The target was the KfrA N-terminal DNA-binding domain-containing protein of Planctobacterium marinum, or possibly one domain of it: MSPEVLAVCQQLIKSGKPVSVGMLKARLPVKTPLPAIIQAVQYCKQQPQAVVDAPPANTESVTKPNESSEAQKIMELETRIEALEKRLAVLEQKD

The starting design was an 82-residue minibinder: SMRMAKVRIIREMMIAIRELYKILGSVDMVRVALGSMKSPMAQRFANLLKSPEGRRLFYRSIRAVDTGDDSVAEEVLNRLEN

Co-folded model of the target and the binder:
Amino acid sequence: MSPEVLAVCQQLIKSGKPVSVGMLKARLPVKTPLPAIIQAVQYCKQQPQAVVDAPPANTESVTKPNESSEAQKIMELETRIEALEKRLAVLEQKD
Amino acid sequence: SMRMAKVRIIREMMIAIRELYKILGSVDMVRVALGSMKSPMAQRFANLLKSPEGRRLFYRSIRAVDTGDDSVAEEVLNRLEN
């Protein structure tokens, strides 16, 4: 996992945010290969403590979040799926 | 009925997952993306995609969501509940 990807994963975990494909893609340079993002998502799910314990890769990176429409669309879809889960939970409570 | 309301929610999830598949380009990438989400249902979808049988159902379901036929969405819900 590259230092830049590791740094973003650390930031997300430490701030209590999900390490999702959309979140990583929006915070990494546009050129970042999708397989690297997928690999990072899997690694952070399997080894979250190793990511948190790793040395900080950057102090304060000024890398701007990428504004690509693809990252935005992925985050919108992830948000949609989470919203649908909430609707399902409401139905189950009505029993 | 509550069952049909759940089936409709599953159908809407399948539409969103199909759009995710169009962007990500492979079932393996969709599985990882879904497995990383907080939603328990998304995690169950990810588990469905681990088997060839589950992958075949997934391909059938993303084609069926536009037809108005709830039978495939109901089959998916049955699989996700078991």
């Amino acid at each position: 996992m590259s230092p830049e990807v590791l740094a973003v994963c650390q930031q997300l975990i430490k701030s209590g945010k999900p390490v999702s494909v959309g979140m990583l893609k929006a915070r990494l340079p546009v050129k970042t290969p999708l397989p690297a993002i997928i690999q990072a998502v899997q690694y952070c799910k399997q080894q979250p403590q190793a990511v948190v314990d790793a040395p900080p890769a950057n102090t304060e990176s000024v890398t701007k979040p990428n504004e690509s429409s693809e990252a935005q669309k992925i985050m919108e879809l992830e948000t949609r799926i989470e919203a649908l889960e909430k609707r399902l939970a409401v139905l189950e409570q009505k029993d | 009925s509550m069952r049909m309301a759940k089936v409709r929610i599953i159908r809407e999830m399948m539409i969103a997952i199909r759009e995710l598949y169009k962007i990500l380009g492979s079932v393996d990438m969709v599985r990882v993306a879904l497995g990383s989400m907080k939603s328990p249902m998304a995690q169950r979808f990810a588990n469905l995609l681990k088997s060839p049988e589950g992958r075949r159902l997934f391909y059938r379901s993303i084609r069926a969501v536009d037809t108005g036929d709830d039978s495939v969405a109901e089959e998916v819900l049955n699989r996700l509940e078991n």

The site had two parts. Binder helix 1 lay along a long target helix, where a hydrophobic stripe (I74, L77, I81, L84, L88, L91) ran between charged side chains. Binder helix 2 covered a second target patch, formed by V21, L34, P35, I38, V41 and Q42, and the following loop met target E82 and E85. All structures and binding effects here were computed, and confirming them would take experiments.

Following R31S, V32W and S39K, the binder was predicted to bind far more weakly than the starting design. Binder V32 had nestled among target I38, V41 and Q42, whereas tryptophan found no stable contact, probably because it was too large. Binder S31 made none either. K39 formed a salt bridge to target E82 but gave up the serine's hydrogen bond to E85.

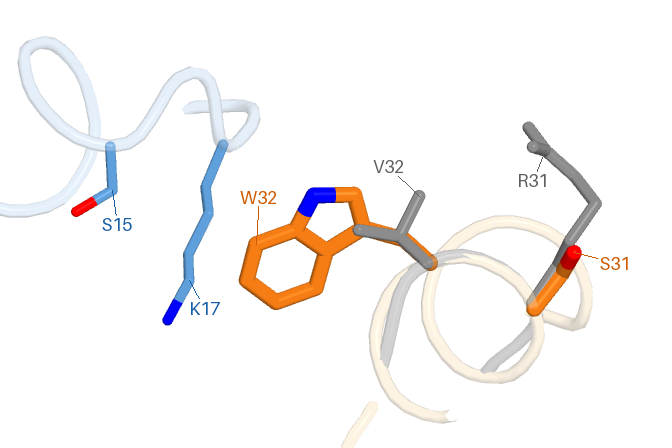
V32W and R31S near target S15 and K17, with the old binder superimposed on the new pose, old side chains in gray, new ones in orange and target residues in blue. Dashes in these pictures mark polar contacts in a single prediction; some don't hold up in repeat predictions, and the text doesn't count them.

I17M, K38E and S39D were a predicted loss for binding. Binder residue 38 lost its backbone hydrogen bond to target E82, and D39 placed a carboxylate beside target E85, suggesting repulsion between an acidified loop and an acidic surface. Binder residue 17 only grazed target I81 in either form.

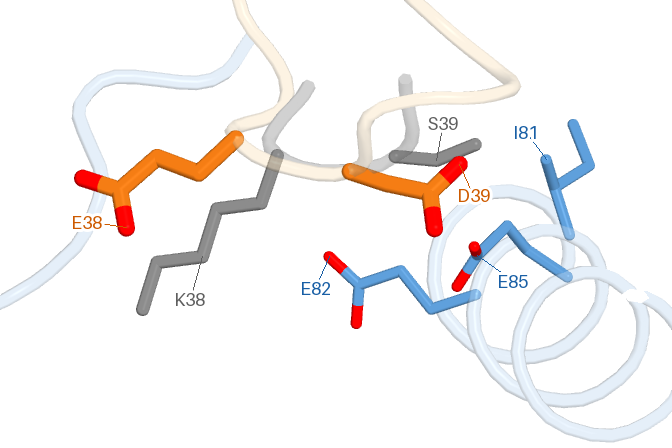
S39D and K38E with target I81, E82 and E85.

For E19F, M29L and P40K, the computed result was a loss relative to the working design, still the starting sequence. Binder F19 met target L77 as the glutamate had. L29 kept target L34 and I38 but no longer reached P35, and K40 made much less contact with target E85 than the proline. Either reduction in packing could have mattered.

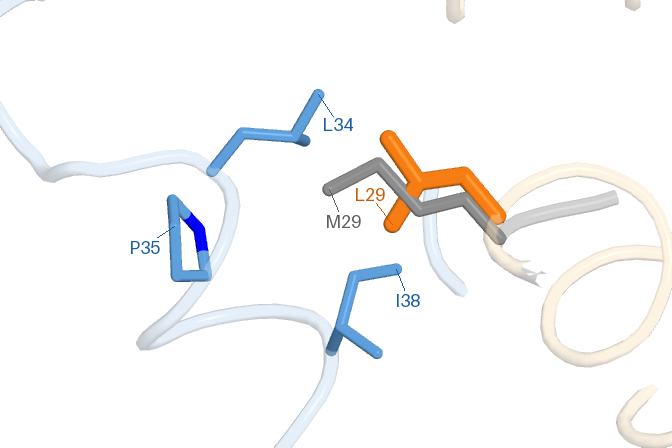
M29L with target L34, P35 and I38.

E12M, S36Q and S39K were predicted to make a much looser binder. Binder M12 stayed against target L84 but could not replace the glutamate's salt bridges to R80 and R87. Q36 made firmer contact with target V41, while K39 lost the serine's hydrogen bonds to target E82 and E85. Polar contacts had thus disappeared in two places, and their costs could not be separated.

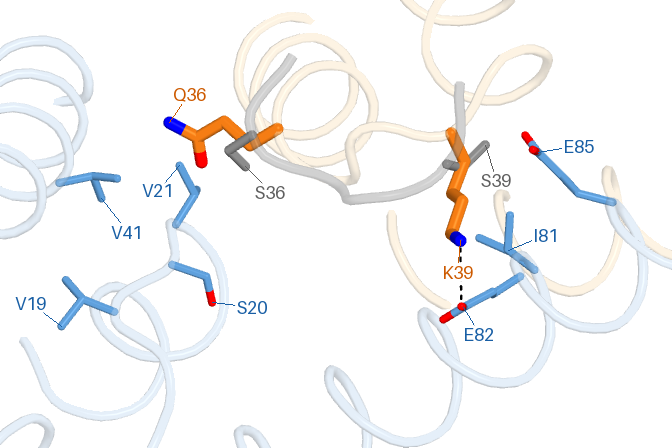
S39K and S36Q with target V19, S20, V21, V41, I81, E82 and E85.

E12L, V32L and S39N made the design bind far worse in the model. Binder residue 12 again lost its salt bridges, and L32 retained only target I38 among the valine's partners. N39 still hydrogen-bonded to target E85, but the loop's backbone bonds to E82 were gone. Keeping the E85 bond was not enough to rescue this combination.

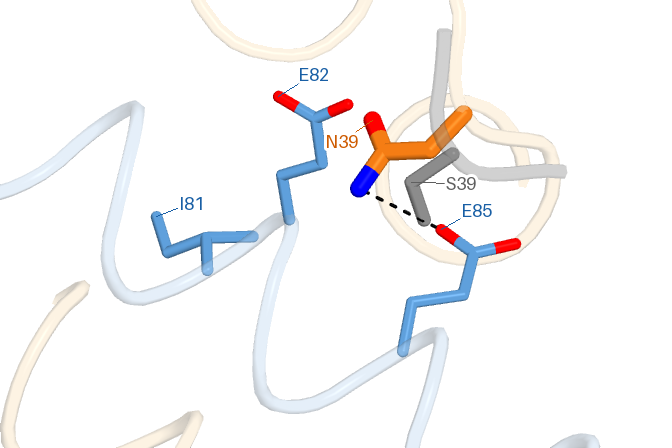
S39N with target I81, E82 and E85.

With E12I, A33E and K38Y, the binder was expected to bind much less strongly. Binder A33 had rested against target V21. Glutamate there hydrogen-bonded to the target backbone at V21 and G22, but also approached E78, a likely source of repulsion. Binder I12 lacked the salt bridges, and Y38 lost the backbone bond to target E82.

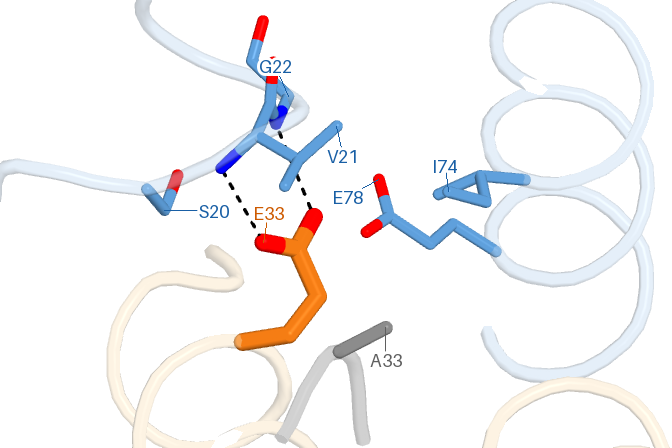
A33E with target S20, V21, G22, I74 and E78.

Following M2F, M29A and L34V, the binder was predicted to bind more strongly, and this became the working design. Binder M2 had touched target K94 and D95. Phenylalanine lay against L91 and K94, with a backbone hydrogen bond to D95, and its ring plausibly covered the end of the hydrophobic stripe better. Binder A29 kept only target I38, and V34 stayed at the margin. Elsewhere, binder K6 gained a salt bridge to target D95 and binder I17 settled against target I81, although the loop's backbone bonds to E82 were lost. No single substitution could be credited.

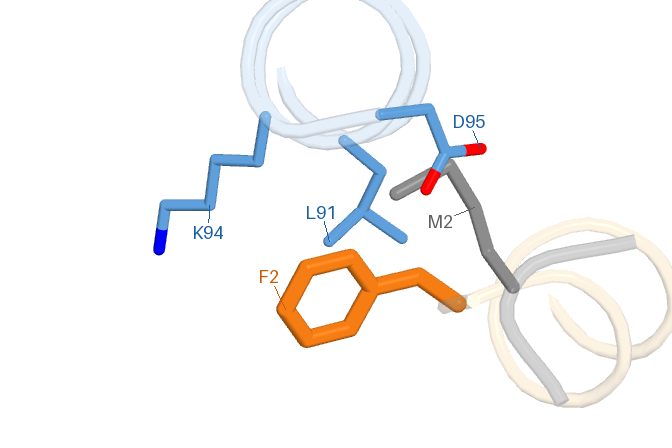
M2F with target L91, K94 and D95.

E12W, R31N and M37E were binding-neutral in the prediction and were not kept. Binder W12 contacted target L84 without salt bridges, N31 had no lasting partner, and E37 gave up the methionine's contacts with target E78, I81 and E82. New contacts, from binder V32 to target K45 and from binder V34 to target I81, may have compensated. The E12 salt bridges were dispensable here, a warning against blaming the earlier losses on them alone.

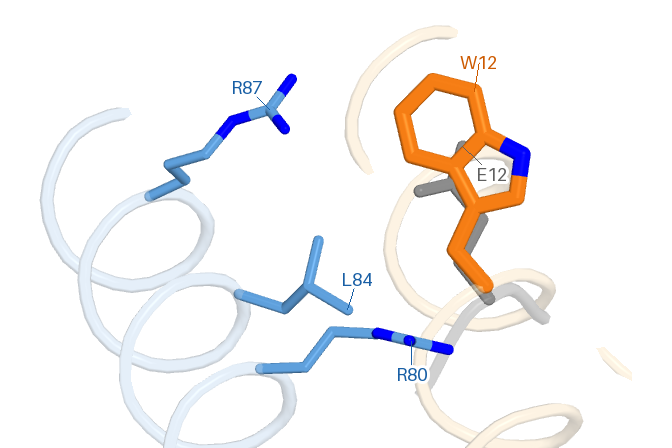
E12W with target R80, L84 and R87.

For K6R, M13I and V32P, computed binding fell far below that of the working design. Binder R6 and I13 kept their predecessors' partners, and P32 lost only target V41, so the contacts explained little of the drop. Proline lacks a backbone amide hydrogen and may have destabilized helix 2.

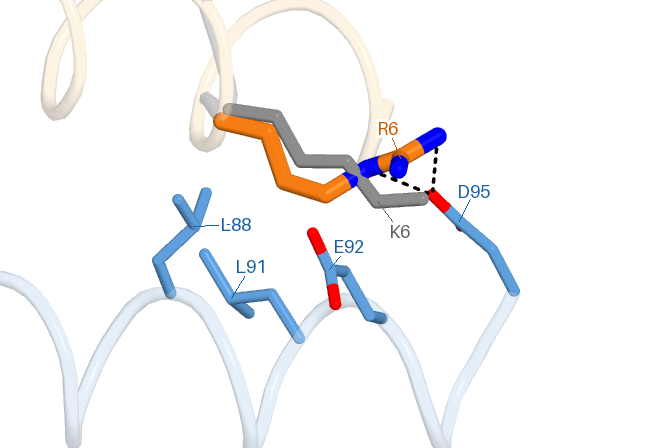
K6R with target L88, L91, E92 and D95.

I23R, A29Y and V32T gave a tighter binder in the model, and all three entered the working design. Binder R23 preserved the isoleucine's contacts with target E70 and I74 and added a salt bridge to E70, despite lying near the positive K73. Y29 spanned target L34, P35 and I38, where alanine had reached only I38. T32, close to valine in shape, kept target I38, V41 and Q42 and added a hydrogen bond to Q42. Each substitution added an interaction while keeping the old ones, so any of them might have helped.

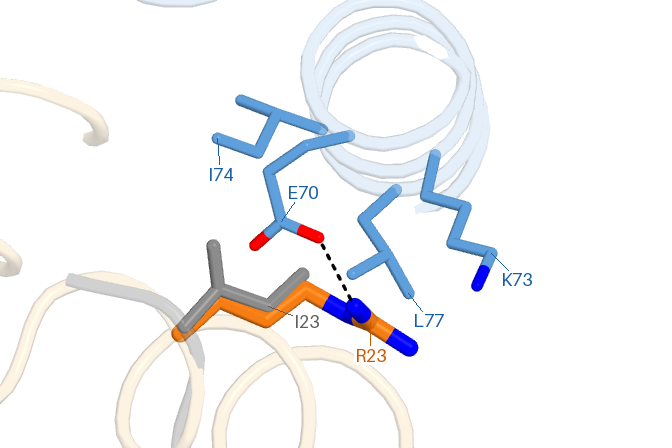
I23R with target E70, K73, I74 and L77.

L24M, L80I and E81R made no appreciable difference to predicted binding and were not carried forward. Binder M24 reached target V21 as well as L34, and I80, like the leucine, only brushed target L88. Binder R81 exchanged a like-charge approach to target D95 for a salt bridge with E92. These apparent gains may have been offset, since binder R44 lost its own bridge to E92 and binder R23 left target I74.

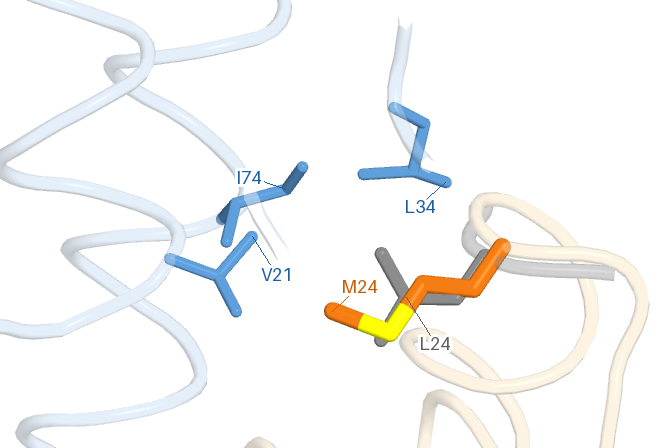
L24M with target V21, L34 and I74.

With K6E, M13A and L20N, the binder was expected to bind far less strongly. It could not be placed reliably on the target, so its new contacts were unknown. Previously, binder K6 had paired with target D95, M13 had covered target L84 and E85, and L20 had skimmed the stripe. Reversing a charge near an acidic region while removing hydrophobic surface was a plausible cause.

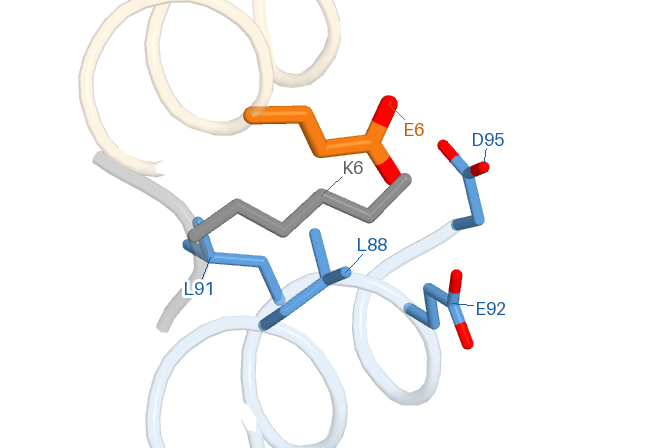
K6E with target L88, L91, E92 and D95.

Following G35E, M37D and A42R, the binder was predicted to bind about as strongly as before, and the working design stood. Binder E35 kept the backbone hydrogen bond to target K45. D37 lost the methionine's packing, while R42 gained a salt bridge to target E85 but came near the positive K45. For a second time, a design had tolerated an acid in place of binder M37.

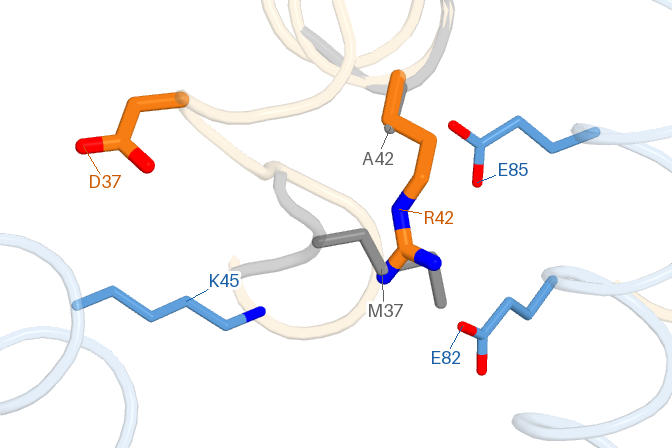
M37D and A42R with target K45, E82 and E85, the old binder superimposed on the new pose.

F2Y, K6L and R23N were a large predicted loss for binding. Binder Y2 kept target L91 but not K94. L6 still lay against target L88 and L91 without the bridge to D95, and N23 lost the bridge to target E70 along with most of its packing. Binder E12 also parted from target R80. Together, these changes suggested that charge pairs helped hold helix 1 along the stripe.

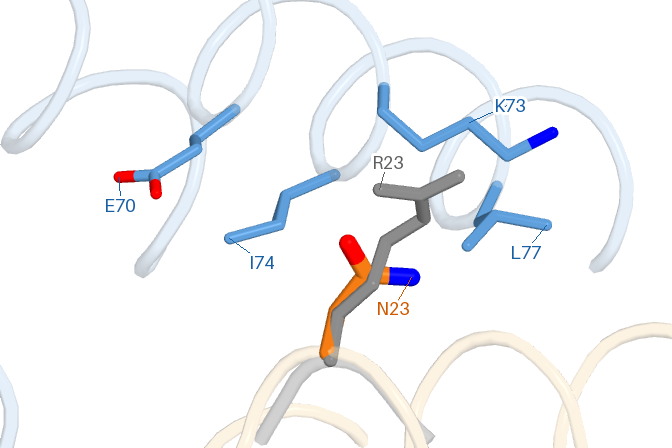
R23N with target E70, K73, I74 and L77.

For Y29A, G35S and S36N, the computed result was a large loss relative to the working design. Binder S35 retained the backbone bond to target K45, and N36 gained a hydrogen bond to the backbone of target V19 and firmer contact with V41. The visible loss was at binder position 29, where alanine uncovered target L34 and P35. Alanine had appeared there in an earlier improvement, however, so either its cost depended on context or the other substitutions contributed.

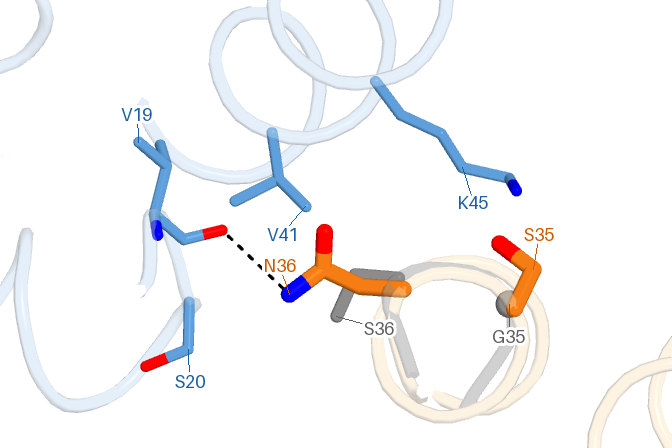
S36N and G35S with target V19, S20, V41 and K45.

F2Y, L20F and R44I were predicted to give a looser binder. Binder Y2 touched target L91, K94 and D95, and F20 engaged target I74, L77, E78 and I81 more fully than leucine had. Against that, I44 lost the salt bridge to target E92, and binder E12, I17 and R23 each lost a contact. The larger ring at position 20 may have displaced its neighbours along helix 1.

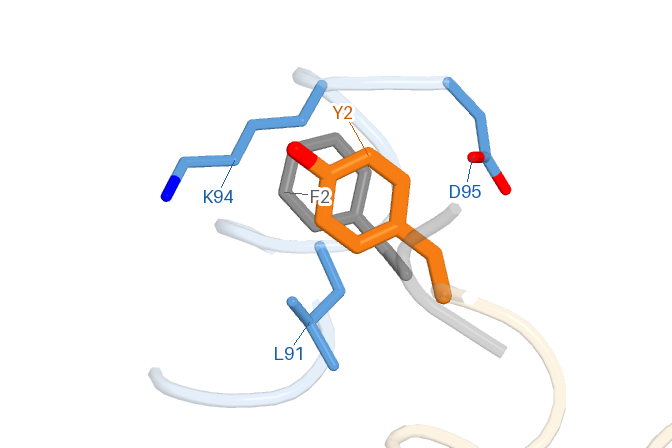
F2Y with target L91, K94 and D95.

S39G, L77V and L80I made the design bind worse in the model. Glycine removed the binder's serine hydroxyl and its hydrogen bond to target E85, and may have made the loop more flexible. Binder V77 and I80 lost the leucines' faint contacts with target L88, while binder K6 switched its salt bridge from target D95 to E92.

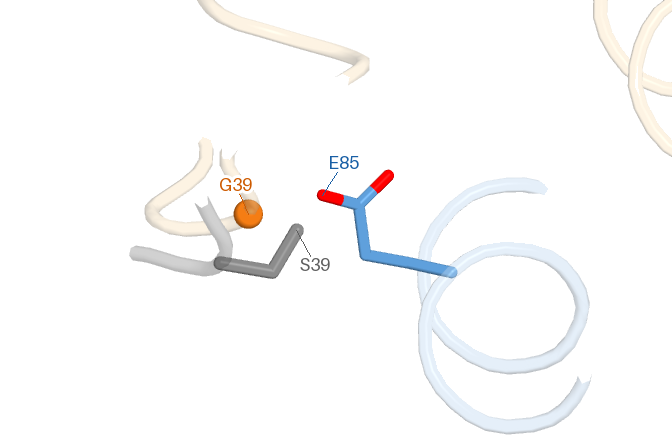
S39G with target E85.

The best design carried M2F, I23R, M29Y, V32T and L34V relative to the start. It was predicted to bind far better than the starting design, with a confidently modelled interface: SFRMAKVRIIREMMIAIRELYKRLGSVDYVRTAVGSMKSPMAQRFANLLKSPEGRRLFYRSIRAVDTGDDSVAEEVLNRLEN

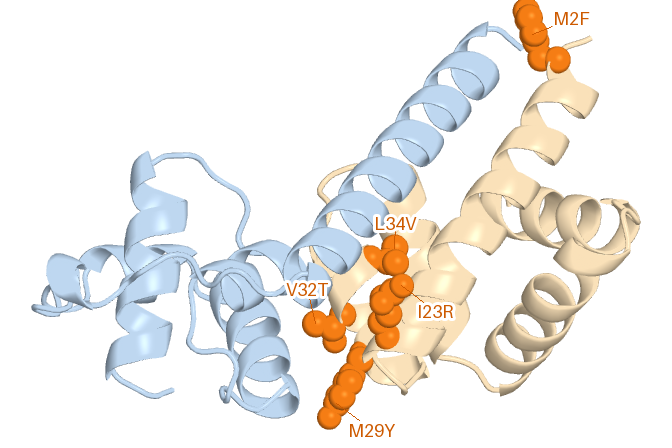
The whole final complex, with the target in pale blue, the binder in pale orange and side chains that differ from the start as orange spheres.

The predictions favored a helix that covered the target's hydrophobic stripe with binder F2, I9, M13, A16 and I17, flanked by positive side chains: binder K6 facing target D95 and binder R23 facing target E70. On the second patch, they favored a broad aromatic side chain at binder position 29 and a small, branched one at 32, where threonine could also bond to target Q42. In the loop, they favored binder S39 facing target E85, since every design that replaced it fared worse. Because substitutions came in groups, these preferences remained inferences. On the same evidence, the things to avoid in the binder were larger side chains or proline at 32, acids at 6, 33, 38 or 39 near the target's carboxylates, and added bulk that cost neighbouring contacts.